Trial notebook: a nanobody against ferrous iron transport protein A

The binder covers a mostly greasy patch on the target, built from a helix and a neighbouring strand. The helix presents K38, F39, R42, L43 and L46. The strand presents V74, I75, S76 and L77, and A78, E80 and V81 follow it. L57 and L67 add more hydrophobic surface. K38 and R42 bring positive charge to one side, while the strand offers its backbone for pairing.

The target is a bacterial ferrous iron transport protein A (FeoA), a small protein associated with ferrous iron uptake.

Target sequence: MVSRMIGRGNMKRPNILWELKEKSQAIIEDLGEKIPAKFQLRLGELGLLKSQPITCLKKTPFNGPILYQVGDGVISLAREVAENIYITRKKNG

The binder is a nanobody, a single antibody domain that usually contacts its target through three loops, CDR1 to CDR3. Residues are numbered sequentially along each chain.

Starting binder sequence: QVQLQESGGGLVQAGGSLRLSCAASGSVSSDPDMTWYRQAPGKQREWVATMYDPAIIRYASSVEGRFTLSRDNAKNTVYLQMNSLKPEDTAVYYCNLYQRGRSYWGQGTQVTVSS

The predicted pose of the binder on its target:
């Protein structure tokens, strides 16, 4: 079933949270399976749930952790976590 | 059977910096939750930040951008780097370690920020 989603030309670049630009907002679509299972539940408890808004606040140099706003909380995520969270970017804002 | 030793508190002028340390000893697991709380006189204890993993850290909005948690695995020590300190950051800061359903607390370290 998942493989049938690959039909458009350059479909090997899903929208991932790691690539969200500073001061941009997105909607969380899913947490990828490469995130350890113990962290998936924890991330959900911290507000990283499908349909929730997330904003990139600040990136750090040399591919360091990125700060995000999720609900009332600020969360620092390293690349290995944020690159495995899928998003839909919001237009206009 | 976990013991926490806090250090690094002191008196600092507004705009200054301090680094708090919380050294854990005893039967520490590989992935404890390490949390800083603070309590100002006459106020309830306030959550400041939690390291669930070096890859996943959460901060209170009031300290976002000014405070940073980090960990030194070799020393089993968590650090709270506090920059751009304000008088309202004045409090006793407590380290908490949570693992396997149990909490362990340090005795607290005083941070005083003068204007």
């Amino acid at each position: 079933m998942v493989s049938r989603m690959i039909g458009r030309g350059n479909m090997k670049r899903p929208n991932i949270l790691w690539e969200l630009k500073e001061k941009s907002q997105a909607i969380i679509e899913d947490l990828g399976e490469k995130i350890p299972a113990k962290f998936q539940l924890r991330l959900g408890e911290l507000g990283l749930l499908k349909s929730q808004p997330i904003t990139c606040l600040k990136k750090t140099p040399f591919n360091g952790p990125i700060l995000y706003q999720v609900g009332d909380g600020v969360i620092s995520l390293a690349r290995e976590v944020a690159e495995n969270i899928y998003i839909t970017r919001k237009k206009n804002g | 059977q976990v013991q926490l030793q806090e250090s690094g508190g002191g008196l600092v002028q507004a705009g200054g910096s301090l680094r708090l340390s919380c050294a854990a000893s005893g039967s520490v697991s590989s992935d404890p939750d390490m949390t800083w709380y603070r309590q100002a006189p006459g106020k309830q204890r306030e959550w400041v930040a939690t390291m669930y993993d070096p890859a996943i850290i959460r901060y209170a909005s009031s300290v976002e951008g000014r405070f940073t948690l980090s960990r030194d695995n070799a020393k089993n020590t968590v650090y709270l780097q506090m920059n751009s300190l304000k008088p309202e950051d004045t409090a006793v800061y407590y380290c908490n370690l949570y693992q396997r359903g149990r909490s362990y607390w340090g005795q607290g370290t005083q941070v005083t920020v003068s204007s």

Every structure here is a computed model, and every verdict on binding comes from a predicted interface score, not from a measurement.

In the starting model, CDR2 lies along the target's strand. Binder A55, I57 and Y59 form backbone hydrogen bonds with target A78, S76 and V74. Binder I56 sits among target F39, L43, L77 and V81, Y52 rests on R42 and L46, and D53 lies against F39. From CDR1, binder D31 and D33 form salt bridges with target K38 and R42. The starting design is the first best design so far.

Trial 1. The mutations are Y52→W and I57→V, both in CDR2. The predicted effect is strongly negative, so the starting design stays the best so far. Before the change, binder Y52 rests on target R42 and L46, and I57 pairs through its backbone with S76. The model finds no reliable placement for the variant, so the new contacts cannot be read. Both replacements are chemically conservative, and nothing here shows which one does the harm.

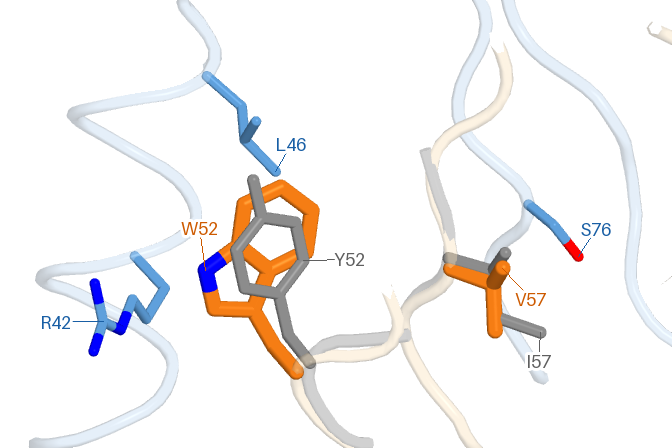
Close-up of Y52→W and I57→V near target R42, L46 and S76, with the old side chains gray, the new ones orange and the target's residues blue. These views use one predicted model apiece and draw its polar contacts as dashes; the text counts only contacts that most of the models share.

Trial 2. P32→A in CDR1 is combined with Y52→W in CDR2. Again the predicted effect is strongly negative, and the starting design is kept. Binder P32 has no steady contact with the target, whereas Y52 lies on R42 and L46. The variant's position is not predicted with confidence. Alanine is more flexible than proline, so the CDR1 loop may lose some of its shape, but the tryptophan could equally be responsible.

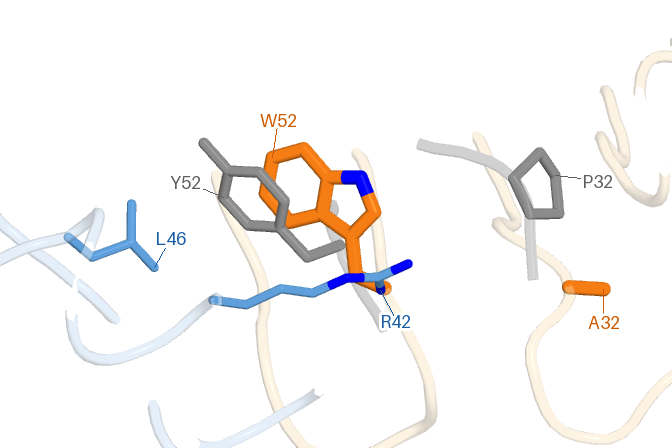
Close-up of Y52→W and P32→A near target R42 and L46.

Trial 3. The mutations are D33→W in CDR1 and I56→E in CDR2. Their predicted effect is strongly negative; the best design so far does not change. The binder moves to a different pose. D33 gives up its salt bridge with target R42, and W33 now lies against I27 and P53. I56 leaves the hydrophobic group F39, L43, L77 and V81, and E56 has only slight contact with K91 and N92. A likely reason is that a charged glutamate is poorly suited to the greasy site that isoleucine filled.

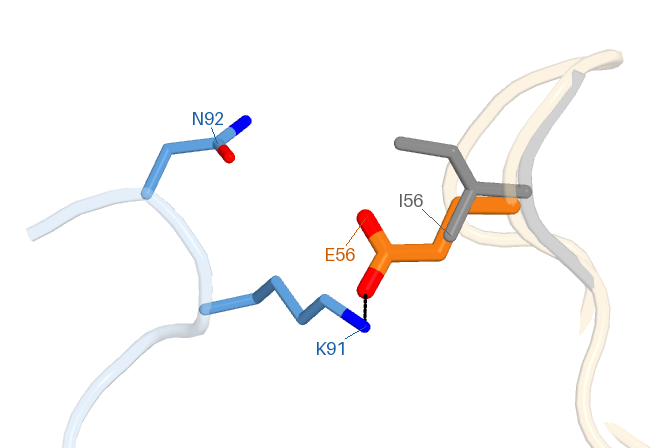
Close-up of I56→E near target K91 and N92, with the old binder laid onto the new pose.

Trial 4. D31→R in CDR1 is tried with D53→N in CDR2. The prediction is strongly negative, leaving the starting design in place. Binder D31 forms a salt bridge with target K38, and D53 lies against F39. No trustworthy pose emerges for the variant. Arginine at 31 would set positive charge near the positive K38, which plausibly contributes, though the effect of D53→N cannot be separated from it.

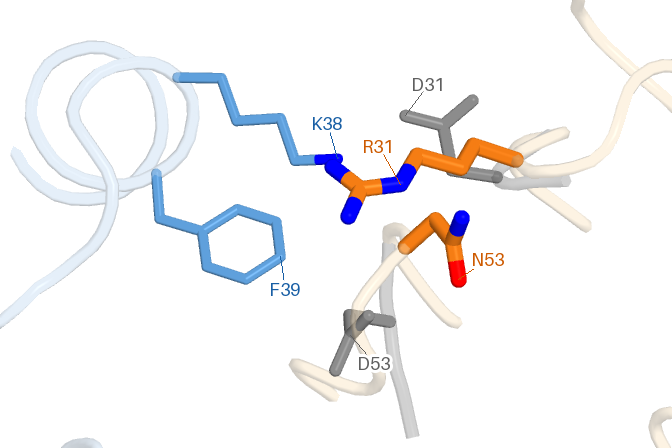
Close-up of D53→N and D31→R near target K38 and F39, with the variant laid onto the earlier design's pose.

Trial 5. Two CDR2 residues change, I56→V and Y59→M. The predicted effect is strongly negative, and the starting design remains the best so far. Binder I56 fills the space between target F39, L43, L77 and V81; Y59 covers L67 and pairs through its backbone with V74. The variant's contacts are left unresolved. Valine is smaller than isoleucine and may fill the site less well, but the loss of the tyrosine ring at 59 is an equally open explanation.

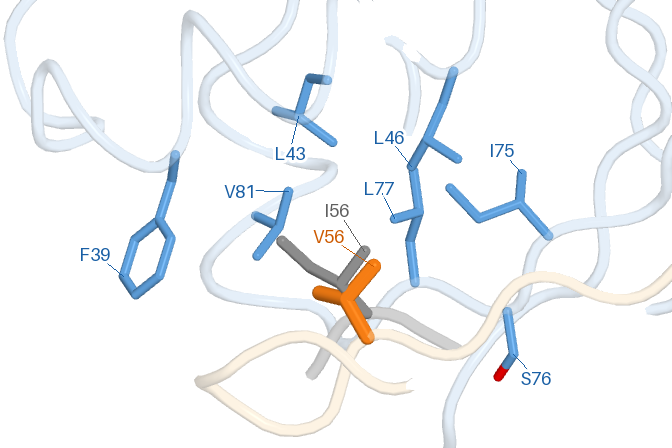
Close-up of I56→V near target F39, L43, L46, I75, S76, L77 and V81.

Trial 6. The same positions receive I56→N and Y59→H. This too has a strongly negative predicted effect, and the starting design is carried forward. The contacts at stake are those of I56 with the hydrophobic cluster and of Y59 with target L67 and V74. The model does not place the variant reliably. Asparagine is polar, so it probably suits the greasy surroundings of position 56 poorly; the part played by histidine is unknown.

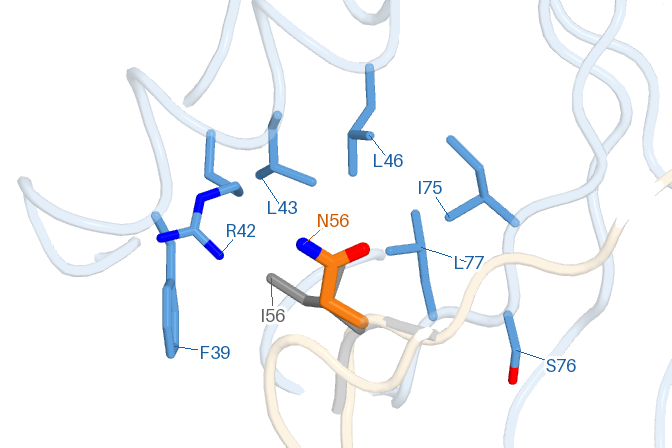
Close-up of I56→N near target F39, R42, L43, L46, I75, S76 and L77, with the variant laid onto the earlier design's pose.

Trial 7. The mutations are D53→T and I57→V, both in CDR2. The predicted effect is positive, and this variant becomes the best design so far. Binder T53 still lies against target F39, as D53 did, and V57 keeps the backbone hydrogen bond with S76. The listed contacts therefore do not explain the gain. One possibility is that threonine removes a negative charge from beside the aromatic F39, but the two mutations are not separated.

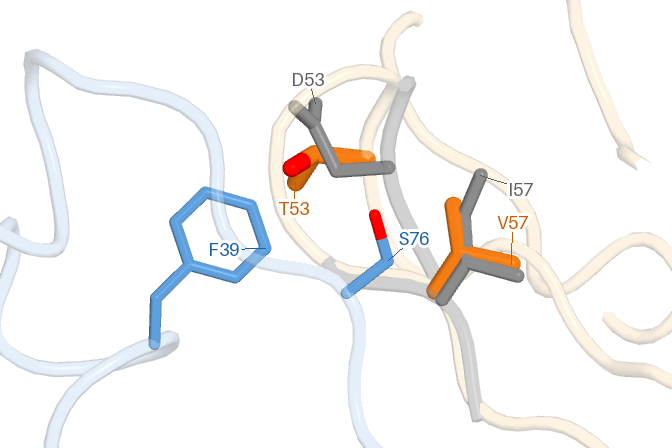
Close-up of I57→V and D53→T near target F39 and S76.

Trial 8. Starting now from the design with T53 and V57, the mutations are Y52→I and I56→M. The predicted effect is strongly negative, so that design is kept. On paper much survives: I52 touches target F39 as well as R42 and L46, and M56 reaches the same residues as I56. Binder S61 also gains a side-chain hydrogen bond to the backbone of D72. However, Y59 no longer covers L67. That loss may matter, but the contacts do not account clearly for so large a drop.

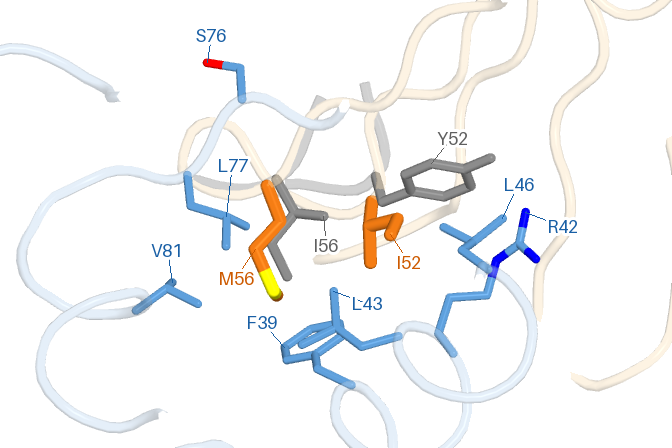
Close-up of I56→M and Y52→I near target F39, R42, L43, L46, S76, L77 and V81.

Trial 9. Neighbouring CDR2 residues change through R58→Y and Y59→D. A strongly negative predicted effect follows, and the design with T53 and V57 stands. In it, binder R58 lies along target I75, while Y59 covers L67 and pairs with V74. The variant has no dependable pose. Aspartate is small and charged, so it is unlikely to replace tyrosine's cover over the hydrophobic L67; what R58→Y adds cannot be told.

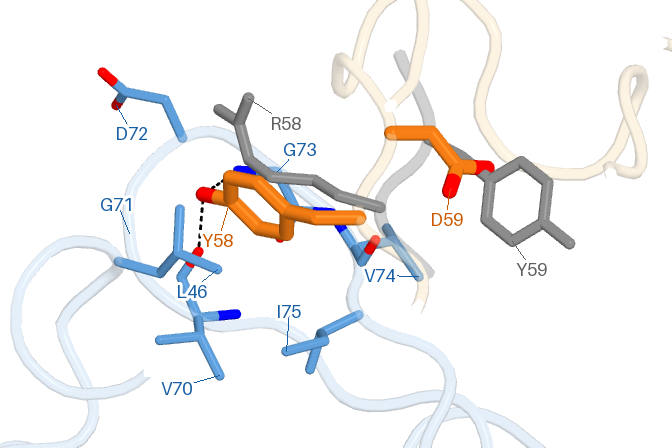
Close-up of R58→Y and Y59→D near target L46, V70, G71, D72, G73, V74 and I75.

Trial 10. I56→L is paired with Y59→D. The predicted effect is strongly negative and the best design so far is unchanged. Binder I56 had its contacts with target F39, L43, L77 and V81, and Y59 had L67 and V74. The prediction leaves the new arrangement uncertain. Leucine is as hydrophobic as isoleucine, so the charged aspartate near L67 is the more obvious suspect, though this pair alone cannot prove it.

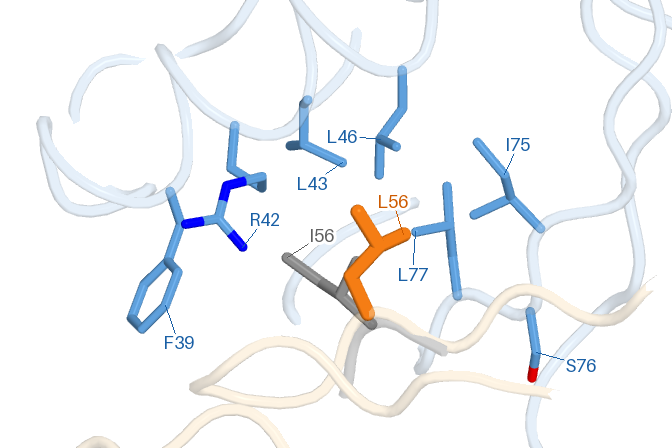
Close-up of I56→L near target F39, R42, L43, L46, I75, S76 and L77, with the variant laid onto the earlier design's pose.

Trial 11. I56→L returns, this time with G101→S in CDR3. The predicted effect is strongly negative; the design with T53 and V57 is retained. L56 touches target F39, L43 and L46 but loses L77 and V81, and binder T53 loses F39. Residue 101 has no steady target contact before or after. Leucine's different branching probably fits this site less well than isoleucine's, although an indirect effect of G101→S is not excluded.

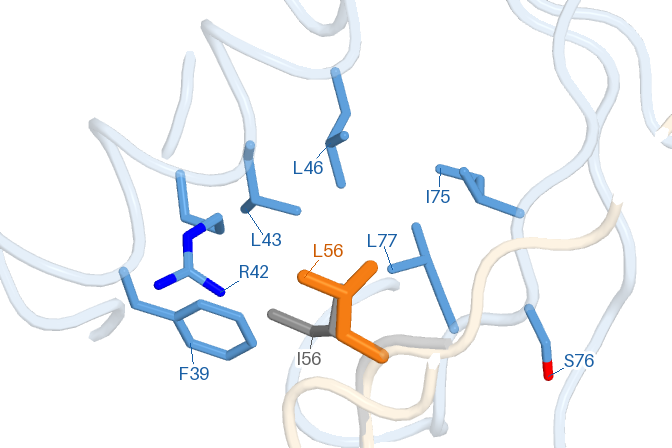
Close-up of I56→L near target F39, R42, L43, L46, I75, S76 and L77.

Trial 12. The mutations are D31→Y in CDR1 and V57→P in CDR2. Their predicted effect is strongly negative, and nothing is carried forward. In the best design so far, binder D31 lies against target F39, and V57 pairs through its backbone with S76. The variant's placement is unreliable. Proline is rigid and lacks a backbone N–H, so it may disturb the pairing along the strand; the share due to D31→Y is unknown.

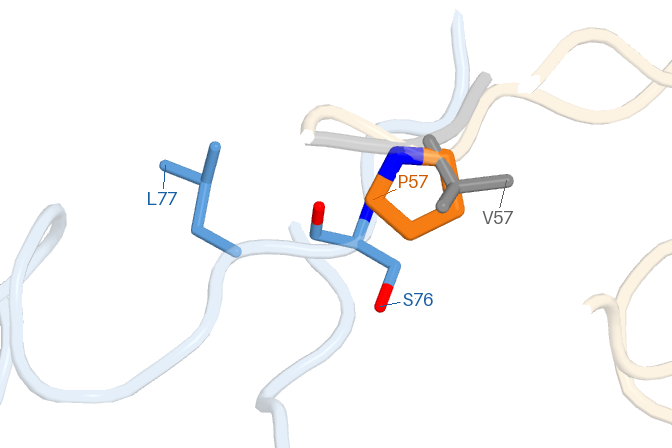
Close-up of V57→P near target S76 and L77, with the variant laid onto the earlier design's pose.

Trial 13. D31→E in CDR1 is combined with A55→L in CDR2. The predicted effect is negative, though less severely so than in the trials above that failed, and the best design so far stays. E31 forms a salt bridge with target K38, where D31 lay against F39. L55 keeps the backbone hydrogen bond with A78 and, beyond the E80 contact of A55, reaches A78 and V81 with its side chain. These added contacts do not explain the decline.

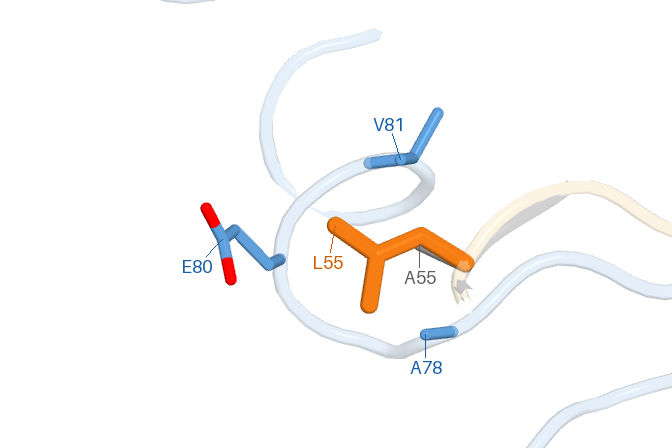
Close-up of A55→L near target A78, E80 and V81.

Trial 14. The mutations are Y52→W and T53→S in CDR2. The predicted effect is positive, and the variant, with W52, S53 and V57, becomes the best design so far. W52 covers target F39 and L43 as well as the R42 and L46 that Y52 touched, while S53 remains against F39. Binder I56 gains I75 and loses L43. Tryptophan's larger aromatic surface plausibly helps. Yet W52 and V57 fared badly together in trial 1, where position 53 was still aspartate, so the benefit appears to depend on its neighbour.

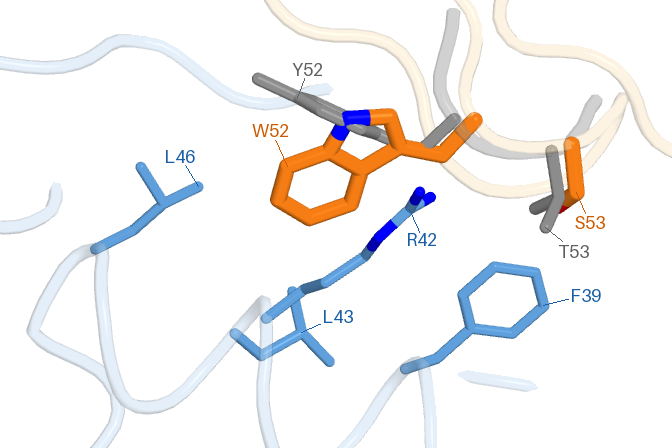
Close-up of Y52→W and T53→S near target F39, R42, L43 and L46.

Trial 15. D31→G in CDR1 is tried with I56→F in CDR2. The predicted effect is strongly negative, so the design with W52, S53 and V57 is kept. Binder D31 has only a marginal contact with target K38 here, while I56 lies among F39, I75, L77 and V81. No settled pose is predicted. Phenylalanine is hydrophobic but bulkier than isoleucine, and may not fit the same space; glycine's flexibility at 31 could also contribute.

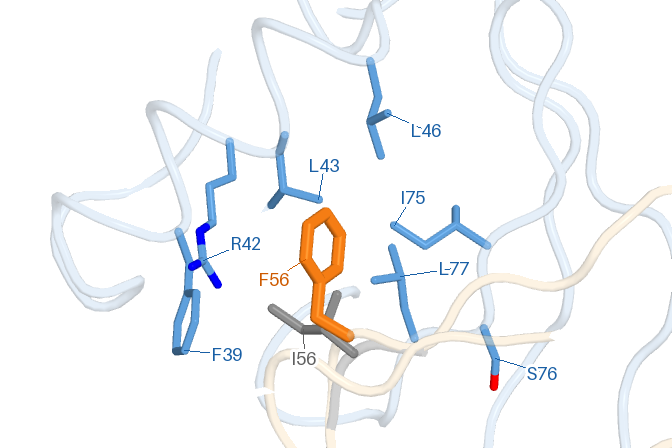
Close-up of I56→F near target F39, R42, L43, L46, I75, S76 and L77, with the variant laid onto the earlier design's pose.

Trial 16. The mutations are D33→G in CDR1 and R58→Y in CDR2. A strongly negative predicted effect leaves the best design so far untouched. Binder D33 holds a salt bridge with target R42, and R58 lies along L46 and I75. The variant's contacts cannot be assigned. Glycine has no charged side chain with which to answer R42, a likely cost, but the change at 58 is not isolated.

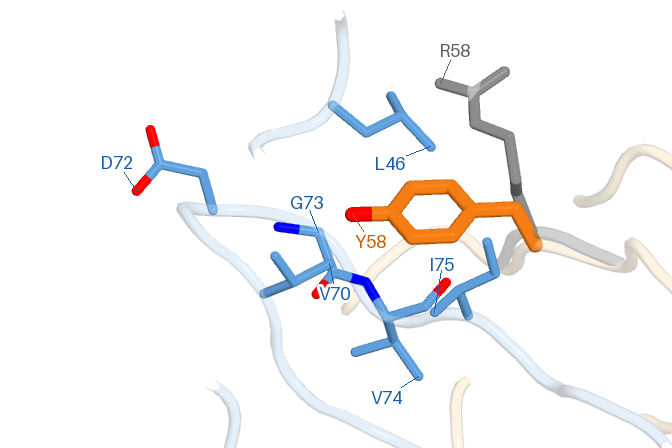
Close-up of R58→Y near target L46, V70, D72, G73, V74 and I75, with the variant laid onto the earlier design's pose.

Trial 17. A55→I and R58→F are made together in CDR2. The predicted effect is strongly negative, and the design with W52, S53 and V57 is retained. Binder A55 pairs through its backbone with target A78 and touches E80; R58 lies against L46 and I75. The model gives no firm position for the variant. Isoleucine is much larger than alanine and may crowd this stretch, though losing arginine's charge at 58 is another possible cause.

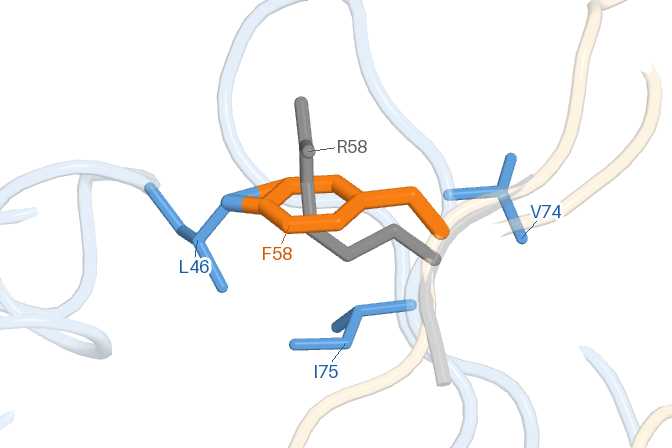
Close-up of R58→F near target L46, V74 and I75.

Trial 18. The mutations are W52→Y and R58→F. The predicted effect is strongly negative, with no change to the best design so far. Y52 loses target F39 and L43, keeping R42 and L46. F58 gains G73 and V74 beside L46 and I75, binder I56 regains L43, and S61 forms a side-chain hydrogen bond to the backbone of D72. Binder Y59, however, leaves L67. The smaller aromatic surface at 52 may cost something, but broader contact at 58 clearly does not rescue the prediction.

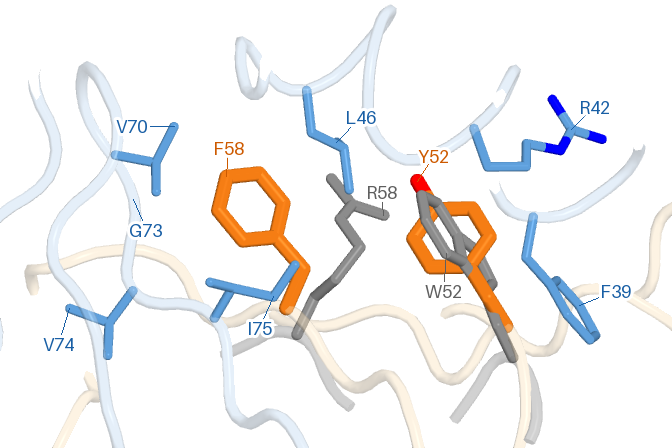
Close-up of R58→F and W52→Y near target F39, R42, L46, V70, G73, V74 and I75.

Trial 19. D31→Y in CDR1 is joined by A55→Y in CDR2. The predicted effect is strongly negative, and the design from trial 14 is kept. Binder D31 is only marginally in contact with target K38; A55 pairs with A78 and touches E80. The new pose is not dependable. Tyrosine is far bulkier than alanine, so crowding at 55 is a reasonable inference, with the contribution of position 31 unresolved.

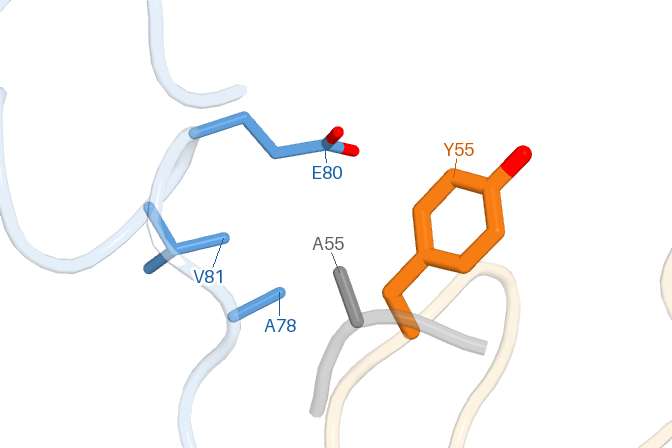
Close-up of A55→Y near target A78, E80 and V81, with the variant laid onto the earlier design's pose.

The overall best is the design from trial 14, which differs from the start by Y52→W, D53→S and I57→V. Its predicted binding is far better than that of the starting design, and its modelled interface is confident.

Final binder sequence: QVQLQESGGGLVQAGGSLRLSCAASGSVSSDPDMTWYRQAPGKQREWVATMWSPAIVRYASSVEGRFTLSRDNAKNTVYLQMNSLKPEDTAVYYCNLYQRGRSYWGQGTQVTVSS

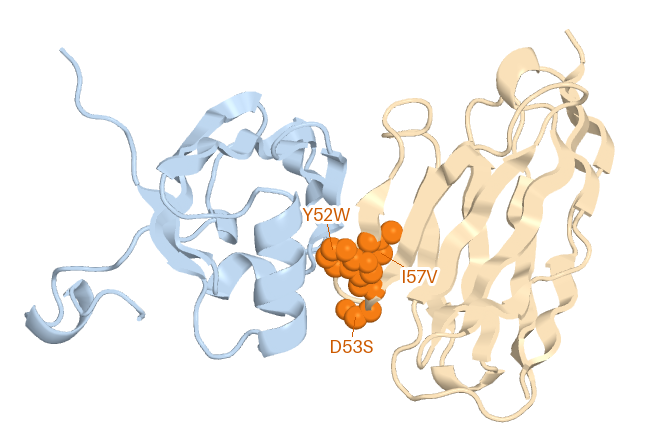
The whole final complex, with the target pale blue, the binder pale orange and the side chains that differ from the start shown as orange spheres.

What this target wants from a binder

The predictions favor a CDR2 that pairs with the target's strand while its side chains cover the hydrophobic helix. Binder positions 55, 57 and 59 supply the backbone pairing. At 55, small alanine is favored: leucine, isoleucine and tyrosine all appear in losing pairs. At 57, valine works in the best design and proline is best avoided, though its one trial also changed D31.

Position 56 wants isoleucine. Acidic, polar, smaller, larger and differently shaped replacements all accompany strongly negative predictions. Hydrophobicity alone is therefore not enough, and even methionine's matching contacts do not save its pair. Tyrosine is favored at 59, where it covers target L67; methionine, histidine and aspartate all fail in combination.

Positions 52 and 53 are best considered together. Tryptophan at 52 offers broad aromatic cover for F39, R42, L43 and L46, but the predictions favor it only with serine at 53. The variant in trial 1 and the final design differ only at 53, aspartate against serine, so in that setting the small uncharged residue is clearly preferred. Asparagine at 53 remains unjudged, because it came with D31→R.

Arginine is the safer choice at 58, since tyrosine and phenylalanine each lose twice, always with a partner mutation. In CDR1, an acid at 33 suits target R42, and tryptophan or glycine there accompanies large losses. Position 31 is less clear: its contact shifts between designs, and none of its replacements has been tested alone.